The starting design was a 116-residue nanobody (VHH) against a glyoxalase from Actinomycetes, whose sequence here may cover just one domain. All the structures and binding outcomes below came from prediction, and none was measured.

Target sequence: MRLHHVQVGCPRGGEDDARRFYGEGLGMVEVDKPPLLAGRGGCWFRSYADDRAGGRVVAAEIHVGVDVPATPGRRAHPALVVDHVQELEDIARRLRDLGFVVDTTERHTFPGYERFHAVDAAGNRVEVMAEAGAGRSGDR

Starting nanobody: QLQLVESGGGLVQAGGSLRLSCTASGSTFLMGWFRQGPGKEREFVAYINWNLDRIYYADSVKGRFTISRDNAKNTLYLQMNSLKSEDTAVYYCAALSFSNVLDYVWGKGTRVTVSS

The two are predicted to dock like this:
């Protein structure tokens, strides 16, 4: 069993703000929806990793769908892993520069990781995390 | 601790209007209205993300409902016009604060009944 994607909501007409968060902010790549689904609105995003054979695989996929922004009273959210704490900090800076809220109050509360939570334009919560100590200045 | 207090609910005939209010005790960046009808799940109605200067509406209320804010009173409004029996629900105010994005803070709700 492996995760294929997580769906999050946006209101109709919210797709460009989703592109700012998931595309520009998180650095995910927008991909085309299948033709049968293209008329529903929304937008899909992928991130990629290298495989052992030198090819590329989908590492994460988020589907932004029209009509149901954040679920009331729930803590459900995707969590995305990046390779280094420096990437984590760079993403947090980009999201803040784009006007999104980044919350670091839980940065050190997950053993073995540093992390933040951010909120997209529609109120969807997203967690971004890196293994603690990886790539820190002065480590060799 | 952020607190939200709703008011303005009541009984109204179909085609009528009501204005709901929600007063916040502290700073927020996203506030909105959700509703729960009899036997239904809670659903999105409208919200403002004023950190991004964005307003969104559910398709079922677009053109009939207007969300707005009075910054001086720290109060969010929902003007509901052309009310239908389908709009009968408990209306909840919800918000996210800058200091805790993990959980929405919810008001206790205000009941709206639309009679035909």
């Amino acid at each position: 069993m492996r995760l294929h994607h997580v769906q999050v909501g946006c209101p109709r007409g919210g797709e460009d703000d989703a592109r700012r968060f998931y595309g520009e902010g998180l650095g995910m790549v927008e991909v085309d929806k299948p033709p049968l689904l293209a008329g529903r609105g929304g937008c899909w995003f992928r991130s990629y990793a290298d495989d052992r054979a030198g090819g590329r695989v989908v590492a994460a996929e988020i589907h932004v769908g029209v009509d149901v922004p954040a679920t009331p009273g729930r803590r459900a959210h995707p969590a995305l892993v990046v390779d280094h704490v420096q990437e984590l900090e760079d993403i947090a800076r980009r999201l803040r520069d784009l006007g999104f809220v980044v919350d670091t109050t839980e940065r050190h509360t997950f053993p073995g990781y540093e992390r933040f939570h951010a909120v997209d334009a529609a109120g969807n919560r997203v967690e971004v995390m890196a293994e603690a100590g990886a790539g820190r200045s002065g480590d060799r | 601790q952020l607190q939200l207090v709703e008011s303005g609910g009541g009984l109204v005939q179909a085609g009528g209007s009501l204005r709901l209010s929600c007063t916040a005790s502290g700073s927020t960046f996203l506030m909105g209205w959700f509703r729960q009808g009899p036997g239904k799940e809670r659903e999105f109605v409208a919200y403002i993300n004023w950190n991004l200067d964005r307003i969104y509406y559910a398709d079922s209320v677009k053109g009939r409902f207007t969300i707005s804010r009075d910054n001086a009173k720290n109060t969010l409004y929902l003007q509901m016009n052309s009310l239908k029996s389908e709009d009968t629900a408990v209306y909840y105010c919800a918000a996210l604060s800058f200091s805790n994005v993990l959980d929405y803070v919810w008001g206790k709700g205000t009941r709206v009944t639309v009679s035909s």

Residues are numbered sequentially along each chain, not by an antibody scheme. Both chains have a Val101 and an Asp103, so watch which is meant.

The nanobody lay across target loops and strands, using framework residues as well as its CDRs. Its Phe29, Leu96, Phe98 and Val101 covered a hydrophobic patch formed by target Val101 and Val119, while its Phe34, Phe44, Tyr47 and Trp106 met the loop carrying target Pro69 and Pro72. Binder Arg54, Asp59 and Asp103 formed salt bridges with target Asp17, Arg12 and Arg75, respectively. This design was the first reference, meaning the best so far, on which each new design was built and against which it was judged.

## Design 1: N51R

N51R was predicted to be neutral and was not kept. In CDR2, Asn51 had hydrogen-bonded to the backbone of target Gly99, whereas arginine only grazed target Gly99, Phe100 and Val101. Binder Asn49 also lost its hydrogen bond to the backbone of target Ala121. Neither bond seemed essential, perhaps because exposed polar groups can be satisfied about as well by water.

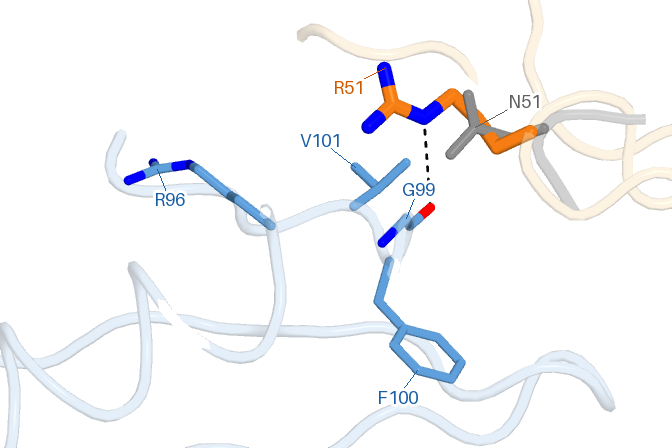
N51R near target Gly99, Phe100 and Val101, with the old side chain in gray, the new one in orange and target residues in blue. Dashes in these pictures mark polar contacts in a single prediction; some don't hold up in repeat predictions, and the text doesn't count them.

## Design 2: Y104S

With Y104S, predicted affinity fell sharply. Tyr104, in CDR3, had made a hydrogen bond to the backbone of target Gly123. The serine variant could not be placed reliably on the target, so its contacts were unknown. Serine keeps a hydroxyl but has neither the reach nor the bulk of tyrosine, which suggested that this position needed a large side chain.

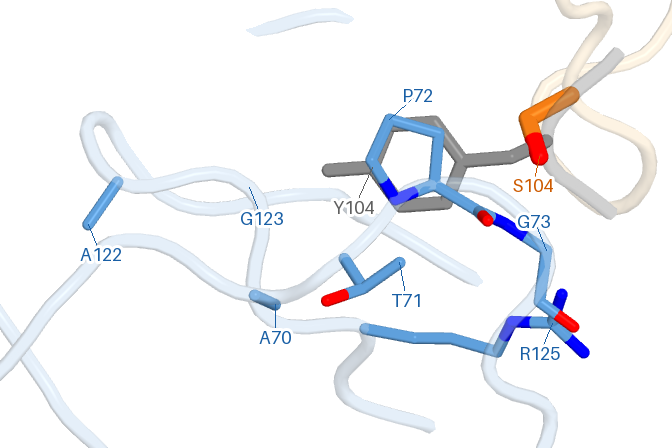
Y104S with target Pro72, Gly73, Ala122, Gly123 and Arg125.

## Design 3: L96V and L102K

Together, L96V and L102K underperformed the reference in silico. Within CDR3, Leu96 had rested on target Val119, and Leu102 had lain against target Glu106, His117 and Arg125, with its backbone hydrogen-bonded to that arginine. No dependable binding mode emerged for the variant. Valine may have been too short, or lysine unwelcome beside the positive arginine, but the two effects could not be separated.

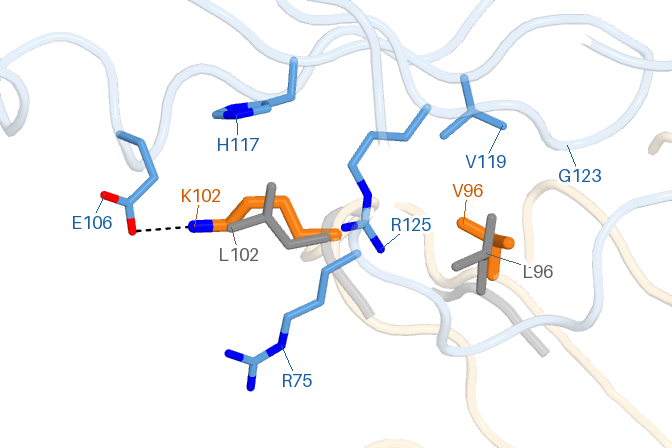
L96V and L102K among target Glu106, His117, Val119 and Arg125.

## Design 4: L102S

The single substitution L102S was predicted to be deleterious. The complex was again too uncertain to read contacts from. Serine could in principle still make the backbone hydrogen bond to target Arg125, so the likelier loss was leucine's nonpolar bulk. Although target Glu106, His117 and Arg125 are polar, their methylene groups and the histidine ring offer a useful packing surface.

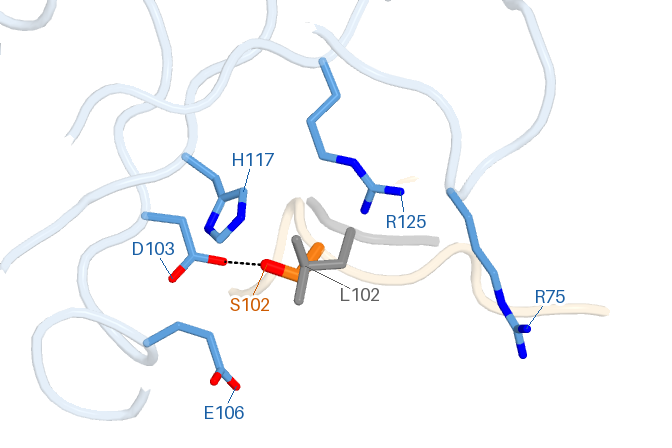
L102S beside target Glu106, His117 and Arg125.

## Design 5: D103L

The modelled interaction got weaker with D103L. Binder Asp103 had paired with target Arg75, and leucine, though similar in shape, cannot form a salt bridge. With no trustworthy placement of the variant, the simplest inference was that the arginine had been left without its counter-charge.

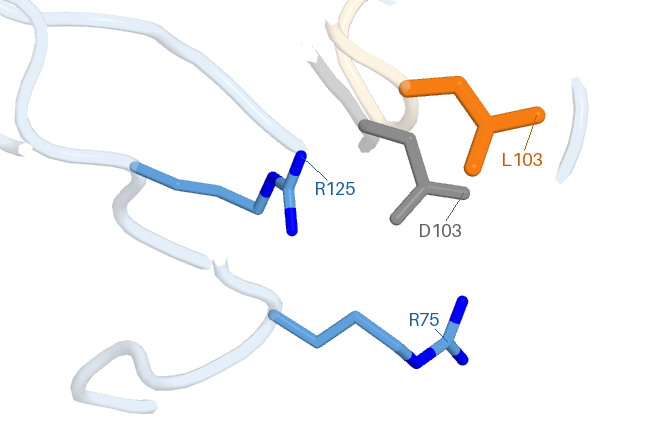
D103L with target Arg75 and Arg125.

## Design 6: R54Y

Predicted affinity was much lower for R54Y. In CDR2, Arg54 had lain against Asp17 on a target helix and formed a salt bridge with it, despite the nearby positive charge of target Arg20. The tyrosine variant had no well-defined position on the target. Any relief from that repulsion was apparently outweighed by losing the ion pair, although a poorly fitting ring could also have contributed.

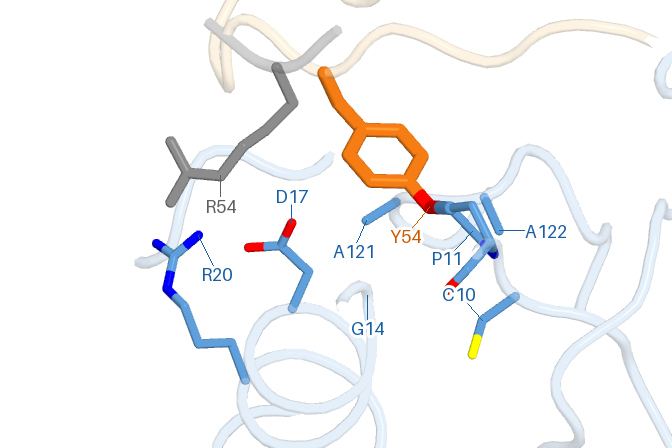
R54Y near target Pro11, Gly14, Asp17 and Arg20.

## Design 7: R54G

R54G was predicted to be strongly deleterious, leaving the starting design as the reference. Glycine removed the side chain that had reached target Asp17, and no reliable complex resulted. It may also have loosened the loop. Still, a large ring and no side chain at all had both fared badly, which pointed to the missing salt bridge as the shared cause.

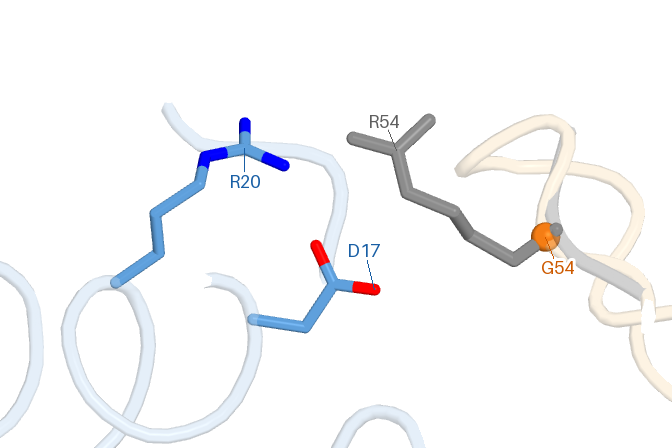
R54G with target Asp17 and Arg20.

## Design 8: F98V and Y104M

Combining F98V with Y104M left predicted affinity about level, and neither was carried forward. Binder Val98 only brushed target Val101, which the phenylalanine had covered. Met104 gave up the hydrogen bond to target Gly123 and settled against target Pro72 and Gly73. Elsewhere, binder Asn51 lost its bond to target Gly99, and binder Trp106 came off target Pro72.

Compared with the serine result, this suggested that nonpolar bulk at position 104 could stand in for the hydrogen bond, though a gain from one substitution might have hidden a loss from the other.

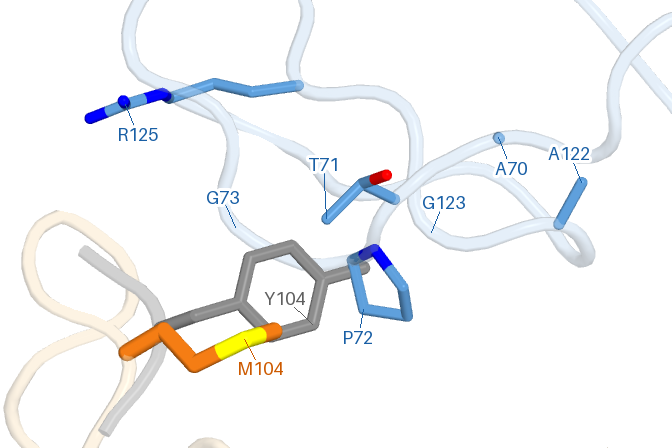
Y104M beside target Pro72, Gly73 and Gly123.

## Design 9: W50L and Y104W

The design carrying W50L and Y104W outperformed the reference in silico and replaced it. Binder position 50 made no consistent target contact as either tryptophan or leucine. Trp104 traded the tyrosine's hydrogen bond to target Gly123 for packing against target Pro72. Aromatic faces pair well with proline rings, making Y104W the more visible explanation, but neither substitution was tried alone, and W50L could have acted indirectly through the shape of CDR2.

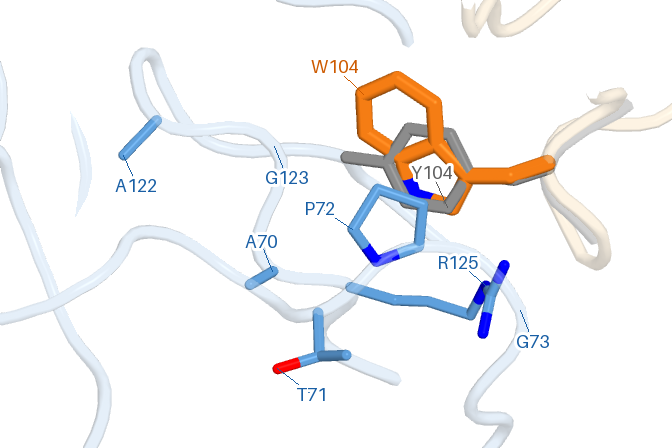
Y104W beside target Pro72, Gly73 and Gly123.

## Design 10: N51Y and F98L

Predicted affinity fell when N51Y and F98L were added to the new reference. Binder Asn51 had by then only skimmed target Gly99 and Val101. Tyr51 leaned on that valine, and Leu98 stayed against it as Phe98 had. Binder Val101 also reached it, and binder Phe44 picked up target Pro11. These contacts did not explain the decline, a reminder that added contact need not mean a better fit.

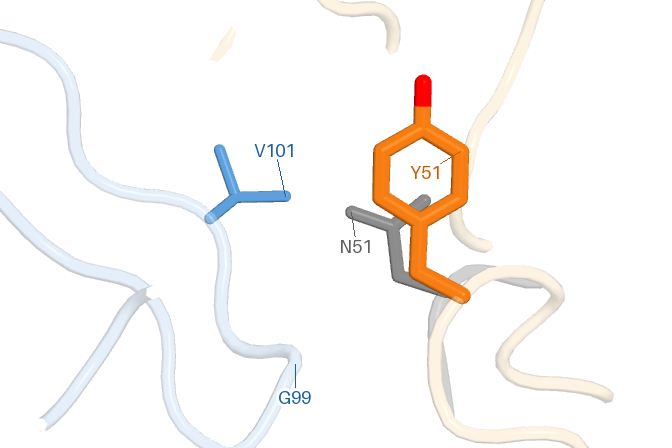
N51Y with target Gly99 and Val101.

## Design 11: F98P

F98P was predicted to be beneficial and joined W50L and Y104W in the reference. Proline kept the contact with target Val101, and the changes appeared farther along CDR3. The backbone of binder Val101 gained a hydrogen bond to target Asp103, and binder Leu102 gained packing against target Glu106, both restoring contacts seen in the starting model. The salt bridge from binder Asp103 to target Arg75 dropped out.

Proline restricts the backbone, so it may have held the loop in a shape suited to this surface while still supplying a small nonpolar contact.

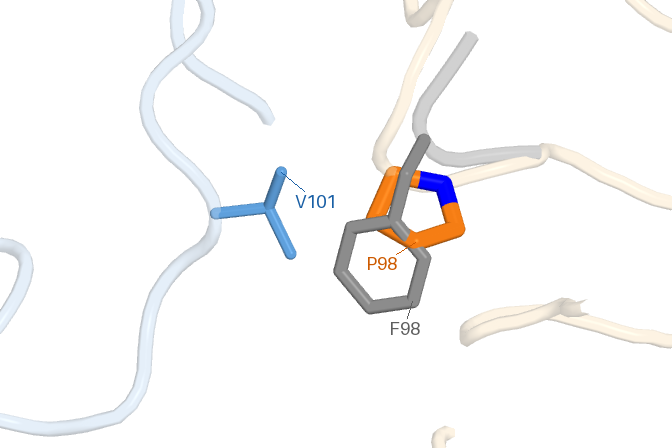
F98P next to target Val101.

## Design 12: F29Q and L102D

With F29Q and L102D, the modelled interaction got far weaker. In CDR1, Phe29 had spanned target Val101 and Val119, but glutamine retained only the former. Asp102 formed a salt bridge with target Arg125, in place of leucine's backbone hydrogen bond and its packing across target Glu106, His117 and Arg125. Binder Val101 also came against that arginine.

Either substitution could have dominated. Both put polar groups, which are costly to strip of water, where hydrophobic ones had been, and the new ion pair apparently did not repay that cost.

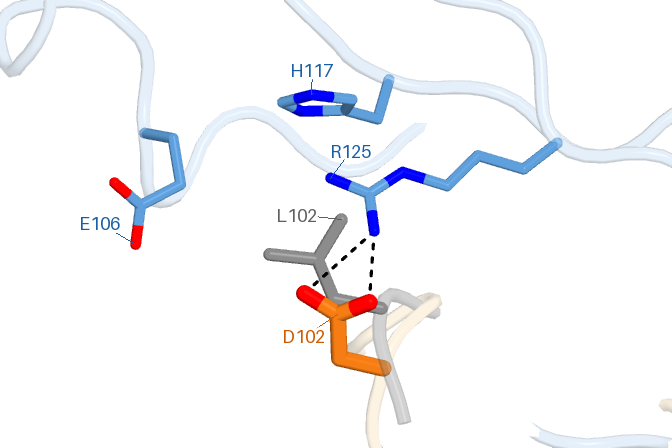
L102D beside target Glu106, His117 and Arg125.

## Design 13: Y47L

Predicted affinity rose with Y47L, and this design became the reference. The framework tyrosine had contacted target Pro69 and Ala122 and hydrogen-bonded to the backbone of target Ala121. Leucine kept only the contact with Ala122, so the contacts alone did not account for the gain. Possibly the smaller side chain let the surrounding framework sit more comfortably against the target loops.

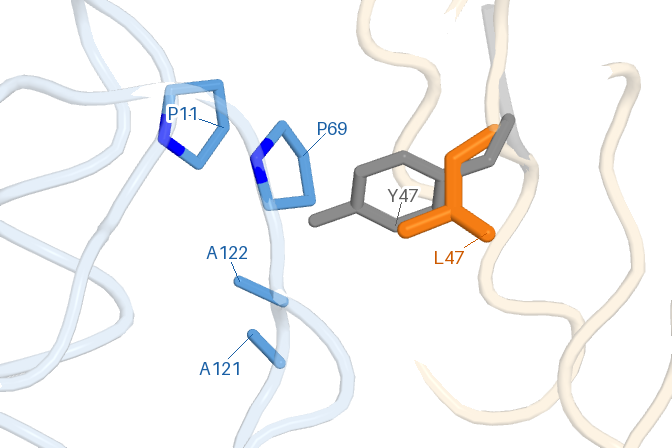
Y47L with target Pro11, Pro69, Ala121 and Ala122.

## Design 14: F29R and D103N

The pair F29R and D103N underperformed by a wide margin in silico. Like glutamine before it, Arg29 held on to target Val101 but lost target Val119. Binder Asp103 was again paired with target Arg75 in the reference, whereas asparagine made no lasting target contact. Binder Ala94 also left target Pro72.

A new salt bridge from binder Glu41 to target Arg74 did not compensate, nor did contacts from binder Leu96 and Val101 to target Val101. The blame could not be divided, but the result agreed with earlier hints that position 29 preferred a hydrophobic side chain and position 103 a negative one.

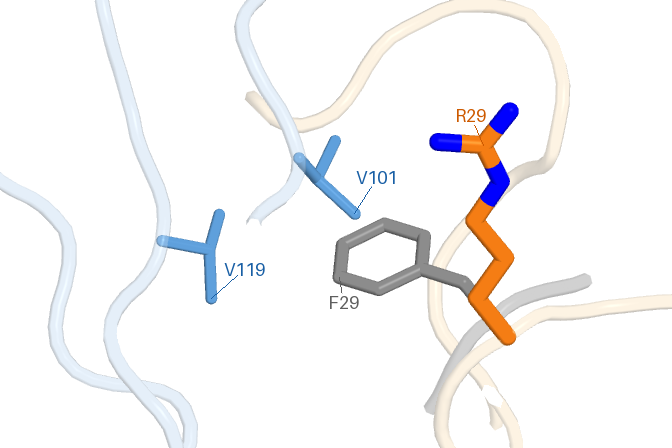
F29R with target Val101 and Val119.

## Design 15: L30K

L30K lowered predicted affinity steeply. Leu30, in CDR1, had made only glancing contact with target Val119, Ala121 and Gly123, and the lysine variant gave no credible bound arrangement. Such light contacts hardly explained so large an effect. Lysine may have brought an unpaired charge into a largely nonpolar region, or disturbed the nanobody's own loop packing.

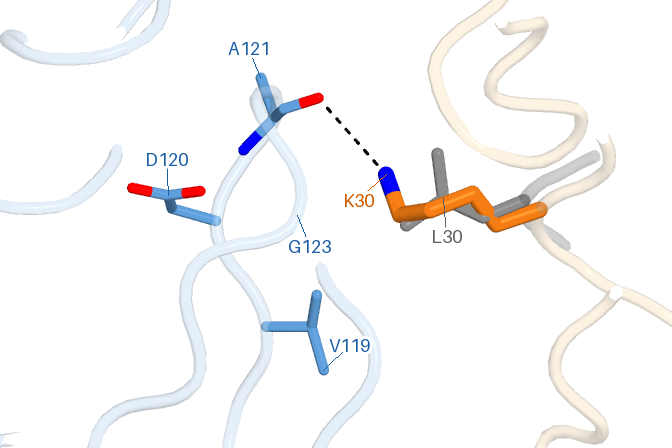
L30K near target Val119, Asp120, Ala121 and Gly123.

## Design 16: S99D

S99D was predicted to be neutral, so the reference stood. Serine and aspartate alike sat at the fringe of target Asp103 and Thr105. Adding a negative charge near an aspartate might have been costly, but this CDR3 side chain was probably distant and solvated enough to matter little.

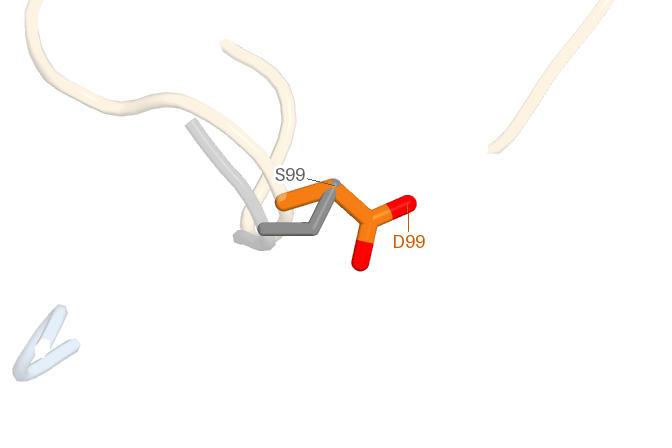
S99D, with no target residue close enough to be drawn.

## The final design and what the target favored

The best overall was design 13, which carried Y47L, W50L, F98P and Y104W. It far outperformed the starting nanobody in silico, although its interface was predicted with only moderate confidence.

Final nanobody: QLQLVESGGGLVQAGGSLRLSCTASGSTFLMGWFRQGPGKEREFVALINLNLDRIYYADSVKGRFTISRDNAKNTLYLQMNSLKSEDTAVYYCAALSPSNVLDWVWGKGTRVTVSS

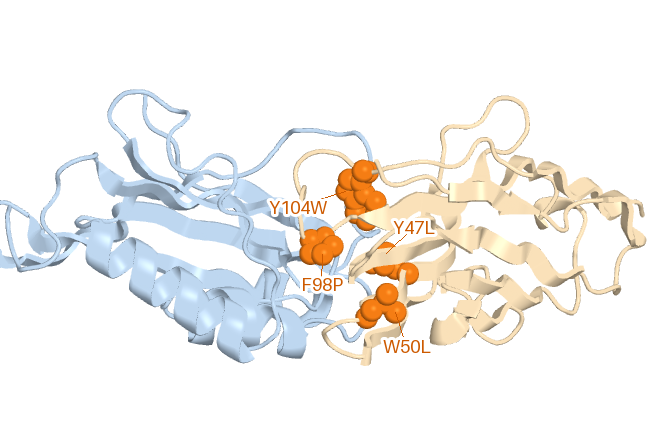
The whole final complex, with the target in pale blue, the binder in pale orange and the side chains that differ from the start as orange spheres.

The predictions favored a hydrophobic center flanked by matched charges. On the binder, Arg54 opposite target Asp17, Asp103 opposite target Arg75, Leu102 against target His117 and Arg125, and the lightly contacting Leu30 were each supported by single substitutions. Binder Phe29 and Leu96 over the target's valine patch also looked worth keeping, though they were changed only alongside other positions. Binder position 104 appeared to need a large, mostly nonpolar side chain near target Pro72, with tryptophan in the best design. Proline was favored at binder position 98 and leucine at 47, while 51 and 99 each tolerated a charged replacement without benefit.

The predictions argued against removing the charges at binder positions 54 and 103, shrinking 104 to serine, or putting polar or charged side chains at 30, 102 and probably 29. Side-chain hydrogen bonds to the target backbone were more expendable, provided the nonpolar packing and those charged residues were preserved.